Researcher: The target is a PRD domain-containing protein from Bacillales: MDKIELDERLALLQETEVITDKAVTVTVRTFERLARLLAKEDIVQGEMLFTHLSSAITRLERGEEIVGPSPEVLQQVKAAGYSDRTECEIAFIEQQYGNPLPDEEKNYLHLHYATVFQLNEGK

The starting nanobody, numbered sequentially along its chain, is: DVQLVESGGGLVQAGGSLGLSCAASGTTIRHSINGWYRQAPGKQREMVATSINDVLDLYADSAKGRFTISRDNAKNTVYLQMNSLKPEDTAVYYCNYQPFGGFSPRGEYWGQGTQVTVSS

Predicted complex (target, then binder):
Amino acid sequence: MDKIELDERLALLQETEVITDKAVTVTVRTFERLARLLAKEDIVQGEMLFTHLSSAITRLERGEEIVGPSPEVLQQVKAAGYSDRTECEIAFIEQQYGNPLPDEEKNYLHLHYATVFQLNEGK
Amino acid sequence: DVQLVESGGGLVQAGGSLGLSCAASGTTIRHSINGWYRQAPGKQREMVATSINDVLDLYADSAKGRFTISRDNAKNTVYLQMNSLKPEDTAVYYCNYQPFGGFSPRGEYWGQGTQVTVSS
């Protein structure tokens, strides 16, 4: 996913009120940060992460809850070695959103960021 | 209505191999979290292998180097290849499905299980 694809996807979701204006703003800024950190214009499978993030911010703005990933899956993902880097990205997201994220949302971001780092770090 | 159907269980001698299948219906396994769990008599259910979006394949220590999770998106099917089987691998094996993406409600689903028995 590059910036053009992201903007087109988010515009459609925003126009149909599937996501909020703040979800668009936070997601765009998060994409731009991650693209710079990876030195990539096209983030492999970025559409999964950024669709999830835009939905997560929208859930928070609408007072909607989710059930987090299973604890066994989360534990194994955190042991894969991406946890510290993912926490840095979560801190940036919280700063852009203006509020802390619930644990359930942060835990899903750990899964999504681990897959993106795995795919985009030239292994 | 999501349904998961395991198959491929059976009786096998120690050191042998067995392939399990989990056919999904009512959803796509594309971009999902797919897992294999097992439960031996008198024990708690434990994770054996998990594939996150076909990108991260995670294994319990007891399965590493012997078991391989894989999927075929066209057949909407998840596999567990089990090699170098031991008597302690004897259990009912369950497949598990969780959505991976902008999904609000709980979506964890389980199959009915398939028996694997490893004789010495």

Modeller: All structures and outcomes here come from computation, not from experiment.

Researcher: How does the first candidate, H31N+L58V+Q98I+F103L, fare?

Modeller: It ranks better and becomes the best design so far. In CDR3, F103 only grazes target R59, whereas L103 settles against target L13, V18 and T51, its backbone hydrogen-bonding to S55 and R59. Leucine may suit this largely nonpolar patch, though no single change can take the credit. Binder N31 and V58 keep their predecessors' partners, and I98 brushes target Y108.

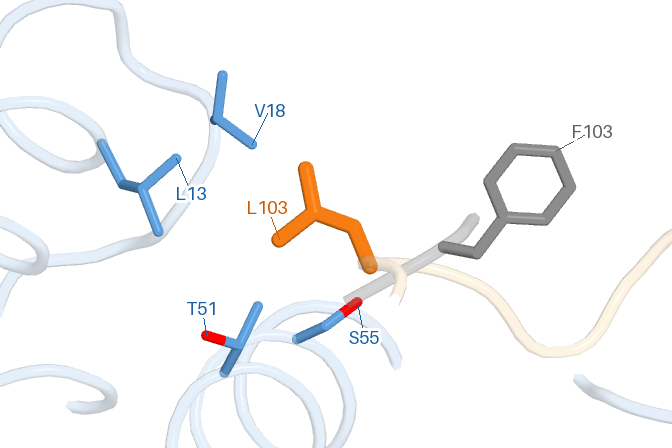
F103L beside target L13, V18, T51 and S55, with the old binder overlaid on the new pose (old side chain gray, new orange, target blue). Only one of the repeated predictions is pictured each time, with dashes for its possible hydrogen bonds; some don't hold up in repeat predictions, and the text doesn't count them.

Researcher: What about V58F+G102L on that design?

Modeller: That ranks worse. In CDR2, F58 meets target Q76 and V77 just as valine does, while L102 in CDR3 only skims target H52. The added bulk finds no new partners, and losing glycine may restrict the loop.

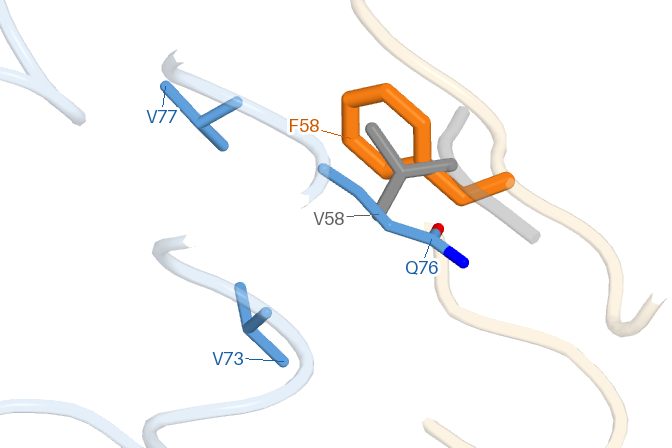
V58F with target V73, Q76 and V77.

Researcher: And I33P+T50L+G101D+G102L?

Modeller: This candidate ranks far worse. The binder shifts, position 50 trades target V73 for Q76, and framework M47 loses target E72 and V73. Binder P33, D101 and L102 make little contact. A proline in CDR1 and the loss of both glycines may distort the loops.

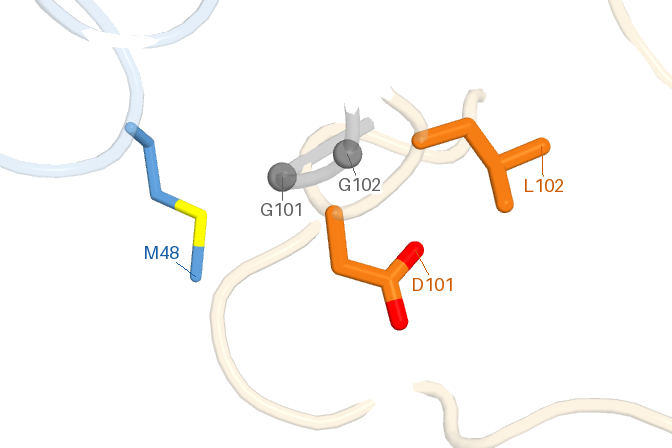
G102L and G101D with target M48.

Researcher: What does R106P+G107R do?

Modeller: It ranks better, and both changes carry forward. R106 only grazes target E65, but P106 rests against target I66 and Y108, and binder I98 now meets Y108 too. Proline plausibly supplies a compact nonpolar surface while stiffening CDR3. R107 has no stable partner, though an indirect contribution remains possible.

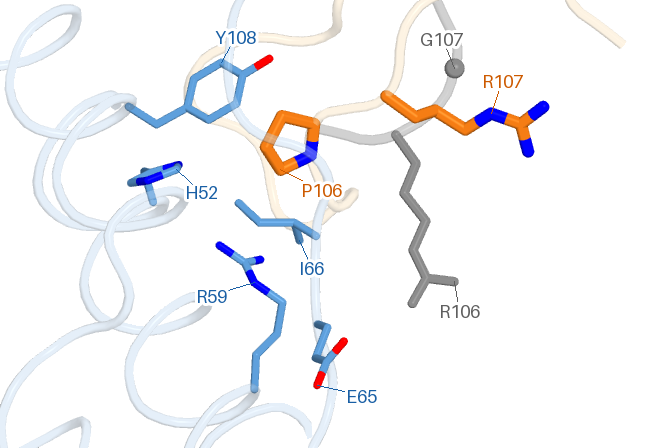
R106P and G107R with target H52, R59, E65, I66 and Y108.

Researcher: How about N34I+D54G?

Modeller: The ranking is essentially unchanged, so neither is kept. Neither position holds a contact before or after. Elsewhere, binder Y37 gains a hydrogen bond to target S70 while binder N53 loses its bond to target Q45, perhaps an even trade.

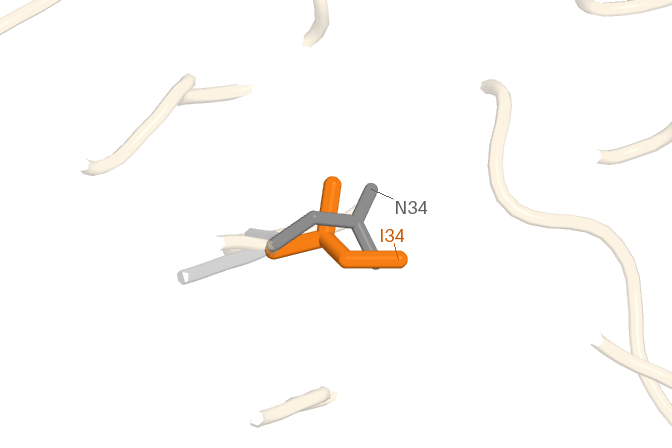
N34I, with no target residue near enough to draw.

Researcher: What happens with N31T+I52E+V58L+Y59W?

Modeller: It ranks far worse. I52 in CDR2 lies against target V77, L111 and T115. Glutamate hydrogen-bonds to T115 but gives up the hydrophobic partners, suggesting that charge suits this patch poorly. Binder T31 keeps target M48, but L58 loosens from target Q76 and W59 finds no lasting contact, so the cost may be shared.

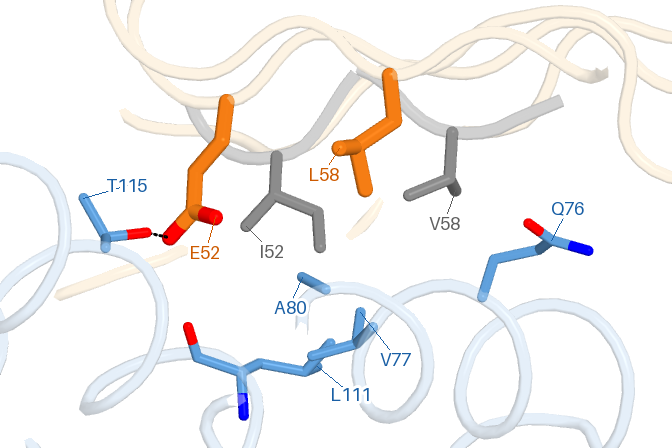
I52E and V58L with target Q76, V77, A80, L111 and T115.

Researcher: Where does T50R+V58Y+F100M+L103F rank?

Modeller: Far worse than the best design so far. Binder R50 gains a salt bridge to target E72, Y58 bonds to the backbone of target Q76, and F103 occupies leucine's patch. However, binder M47 loses E72, and M100 keeps target L111 and H112 without reaching M48 and T115 as phenylalanine does. The new polar bonds apparently cannot repay the lost packing.

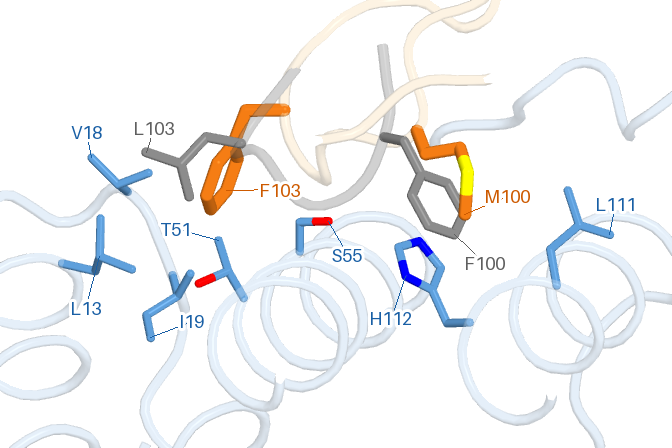
L103F and F100M with target L13, V18, I19, T51, S55, L111 and H112.

Researcher: And D54G+S104E?

Modeller: It ranks about the same and is not adopted. Neither loop position engages the target with either side chain, which probably explains why moving a negative charge between them matters little.

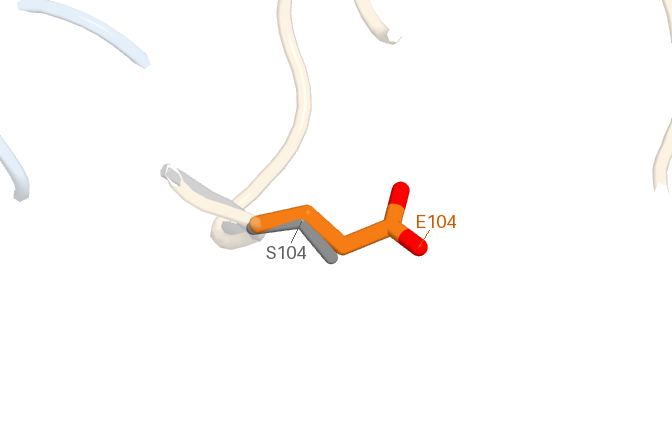
S104E, with no target residue close enough to show.

Researcher: What comes of I52N+N53K+G101K+P106N?

Modeller: A far worse ranking. The binder cannot be placed reliably, so its new contacts are unknown. The changes make the nonpolar I52 and P106 polar, replace the asparagine that bonds to target Q45, and put lysine where glycine sits close to the target. Any of these could contribute.

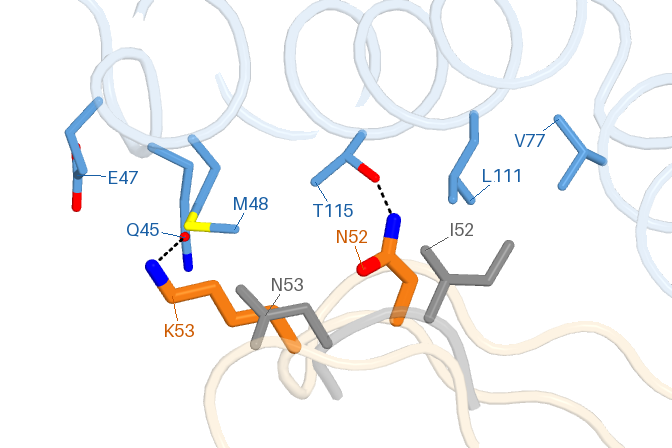
I52N and N53K with target Q45, E47, M48, V77, L111 and T115.

Researcher: How does N53L+V55S compare?

Modeller: This CDR2 pair ranks worse. N53 hydrogen-bonds to target Q45 and touches M48, whereas leucine keeps only a packing contact with Q45. V55 covers target T115, Q118 and L119, while serine retains L119 and makes a backbone bond to Q118. The original arrangement of amide and nonpolar side chain seems the closer match.

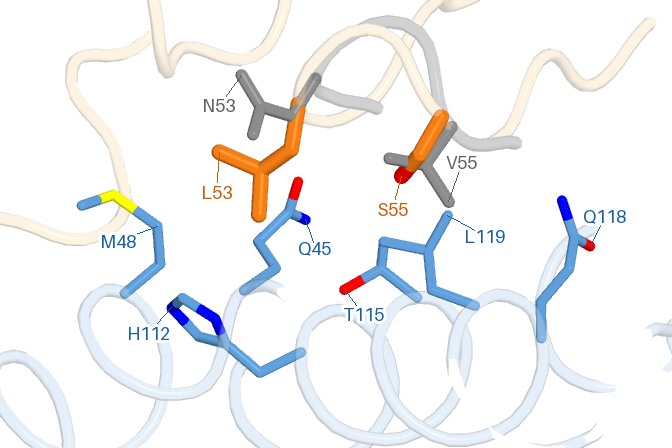
V55S and N53L with target Q45, M48, H112, T115, Q118 and L119.

Researcher: What about N31D+I52Y+G102S+P105Y?

Modeller: That ranks far worse. Binder Y105 gains contacts with target R59, E65 and I66, but the pose moves. Y52 bonds to target Q76 and abandons V77 and L111, while binder M47 and T50 lose target E72 and V73. Tyrosine may be too large for isoleucine's place, although this candidate does not isolate it.

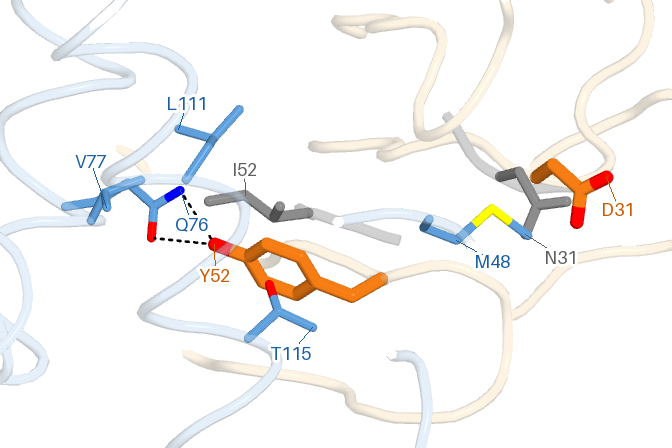
I52Y and N31D with target M48, Q76, V77, L111 and T115.

Researcher: And T50S+I52T+L56R+L103A?

Modeller: It also ranks far worse, and no trustworthy pose emerges. Positions 50, 52 and 103 all shrink, and arginine replaces a leucine lying against target V77 and A80. Loss of hydrophobic contact is a reasonable inference, but there are no new contacts to check it against.

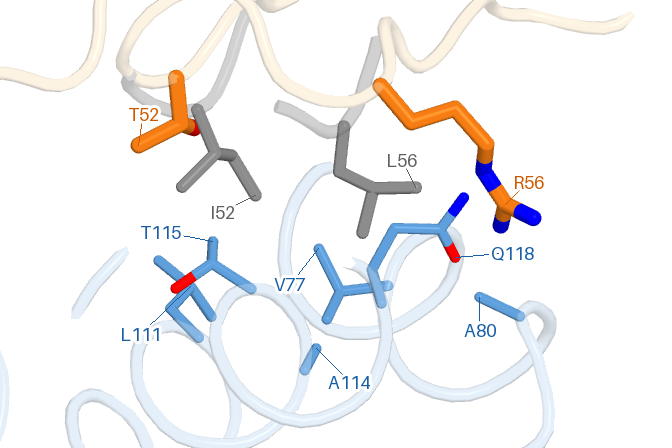
L56R and I52T overlaid on the earlier design's pose, with target V77, A80, L111, A114, T115 and Q118.

Researcher: What is the effect of N53Q+V55Q?

Modeller: The candidate ranks worse. Q53 bonds to target T115 instead of Q45, and binder Q55 takes over Q45. Meanwhile, binder F100 loses target M48 and T115, and binder L56 loses target A80. The longer side chains find polar partners but may unsettle the neighbouring packing.

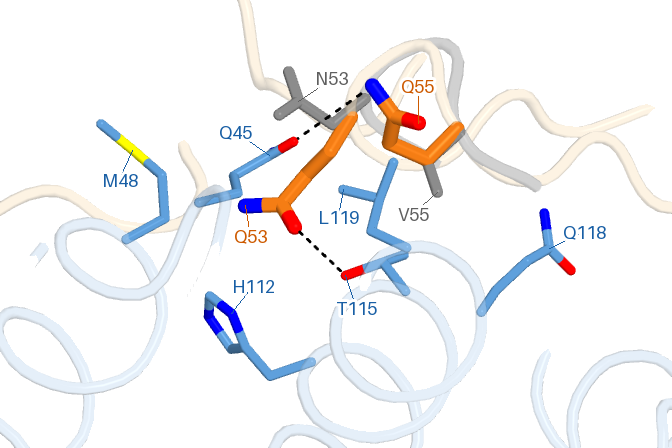
V55Q and N53Q with target Q45, M48, H112, T115, Q118 and L119.

Researcher: How does L103F+R107P do?

Modeller: It ranks worse. F103 leaves target L13, V18 and T51, loses the backbone bond to S55 and merely brushes R59. Position 107 stays out of contact. Phenylalanine does reach this patch in the candidate containing F100M, so size alone is no explanation, and P107 may also reshape the loop.

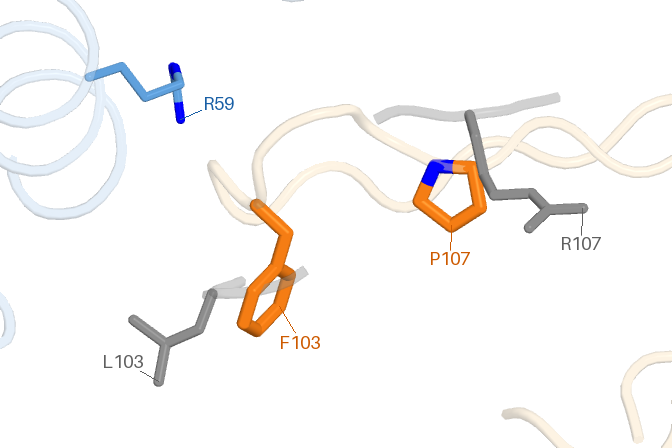
L103F and R107P with target R59, the old binder overlaid on the new pose.

Researcher: What about N31D+T50Y+I98F+L103I?

Modeller: That ranks far worse, with no dependable placement to explain why. Aromatic rings might crowd the places where binder T50 meets target V73 and binder I98 meets target Y108, and isoleucine's different branching might fit less well at 103.

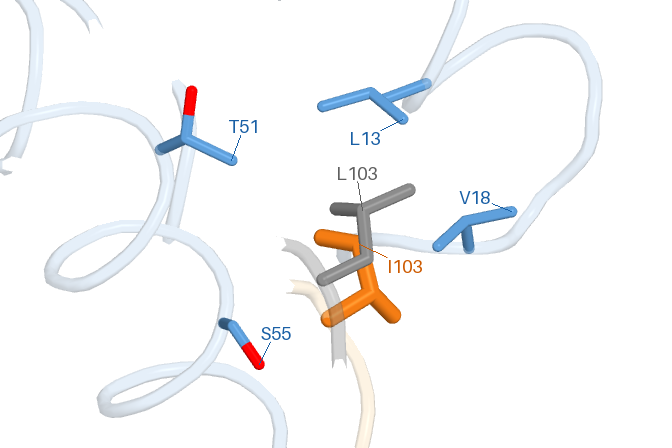
L103I with target L13, V18, T51 and S55.

Researcher: Which design is best overall?

Modeller: The one carrying H31N+L58V+Q98I+F103L+R106P+G107R. It ranks far better than the start, and its interface is predicted with confidence: DVQLVESGGGLVQAGGSLGLSCAASGTTIRNSINGWYRQAPGKQREMVATSINDVLDVYADSAKGRFTISRDNAKNTVYLQMNSLKPEDTAVYYCNYIPFGGLSPPREYWGQGTQVTVSS

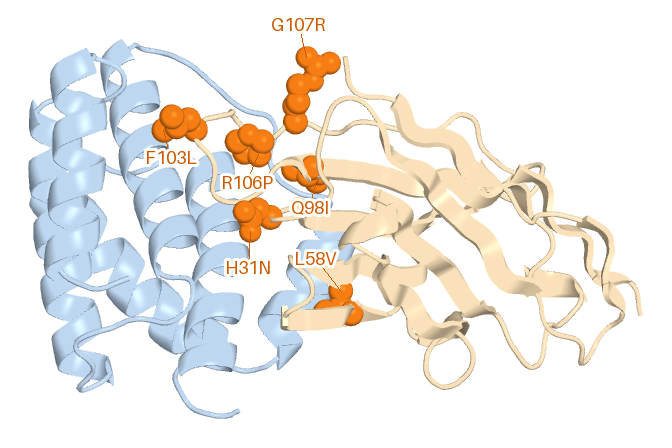
The final complex, with the target pale blue, the binder pale orange and side chains that differ from the start as orange spheres.

Researcher: So what does this target want from a binder?

Modeller: The predictions favor closely fitted, mostly nonpolar contacts from CDR2 and CDR3. In CDR3, that means leucine at 103 against target L13, V18 and T51, phenylalanine at 100 across target M48, L111, H112 and T115, and P106 and I98 around target Y108.

In CDR2, they favor aliphatic side chains: I52 against target V77, L111 and T115, supported by binder V55, L56 and V58. A small T50 suits target V73, and the short amide of N53 pairs with target Q45. Binder N31 on target M48 and framework M47 on target E72 complete the interface.

They disfavor candidates that put bulk at binder positions 50 or 58, make 52, 55 or 56 polar, or replace the glycines at 101 and 102, though all these changes come in combinations. Positions 34, 54 and 104 appear tolerant. Avoid gaining a hydrogen bond or salt bridge at the expense of existing packing.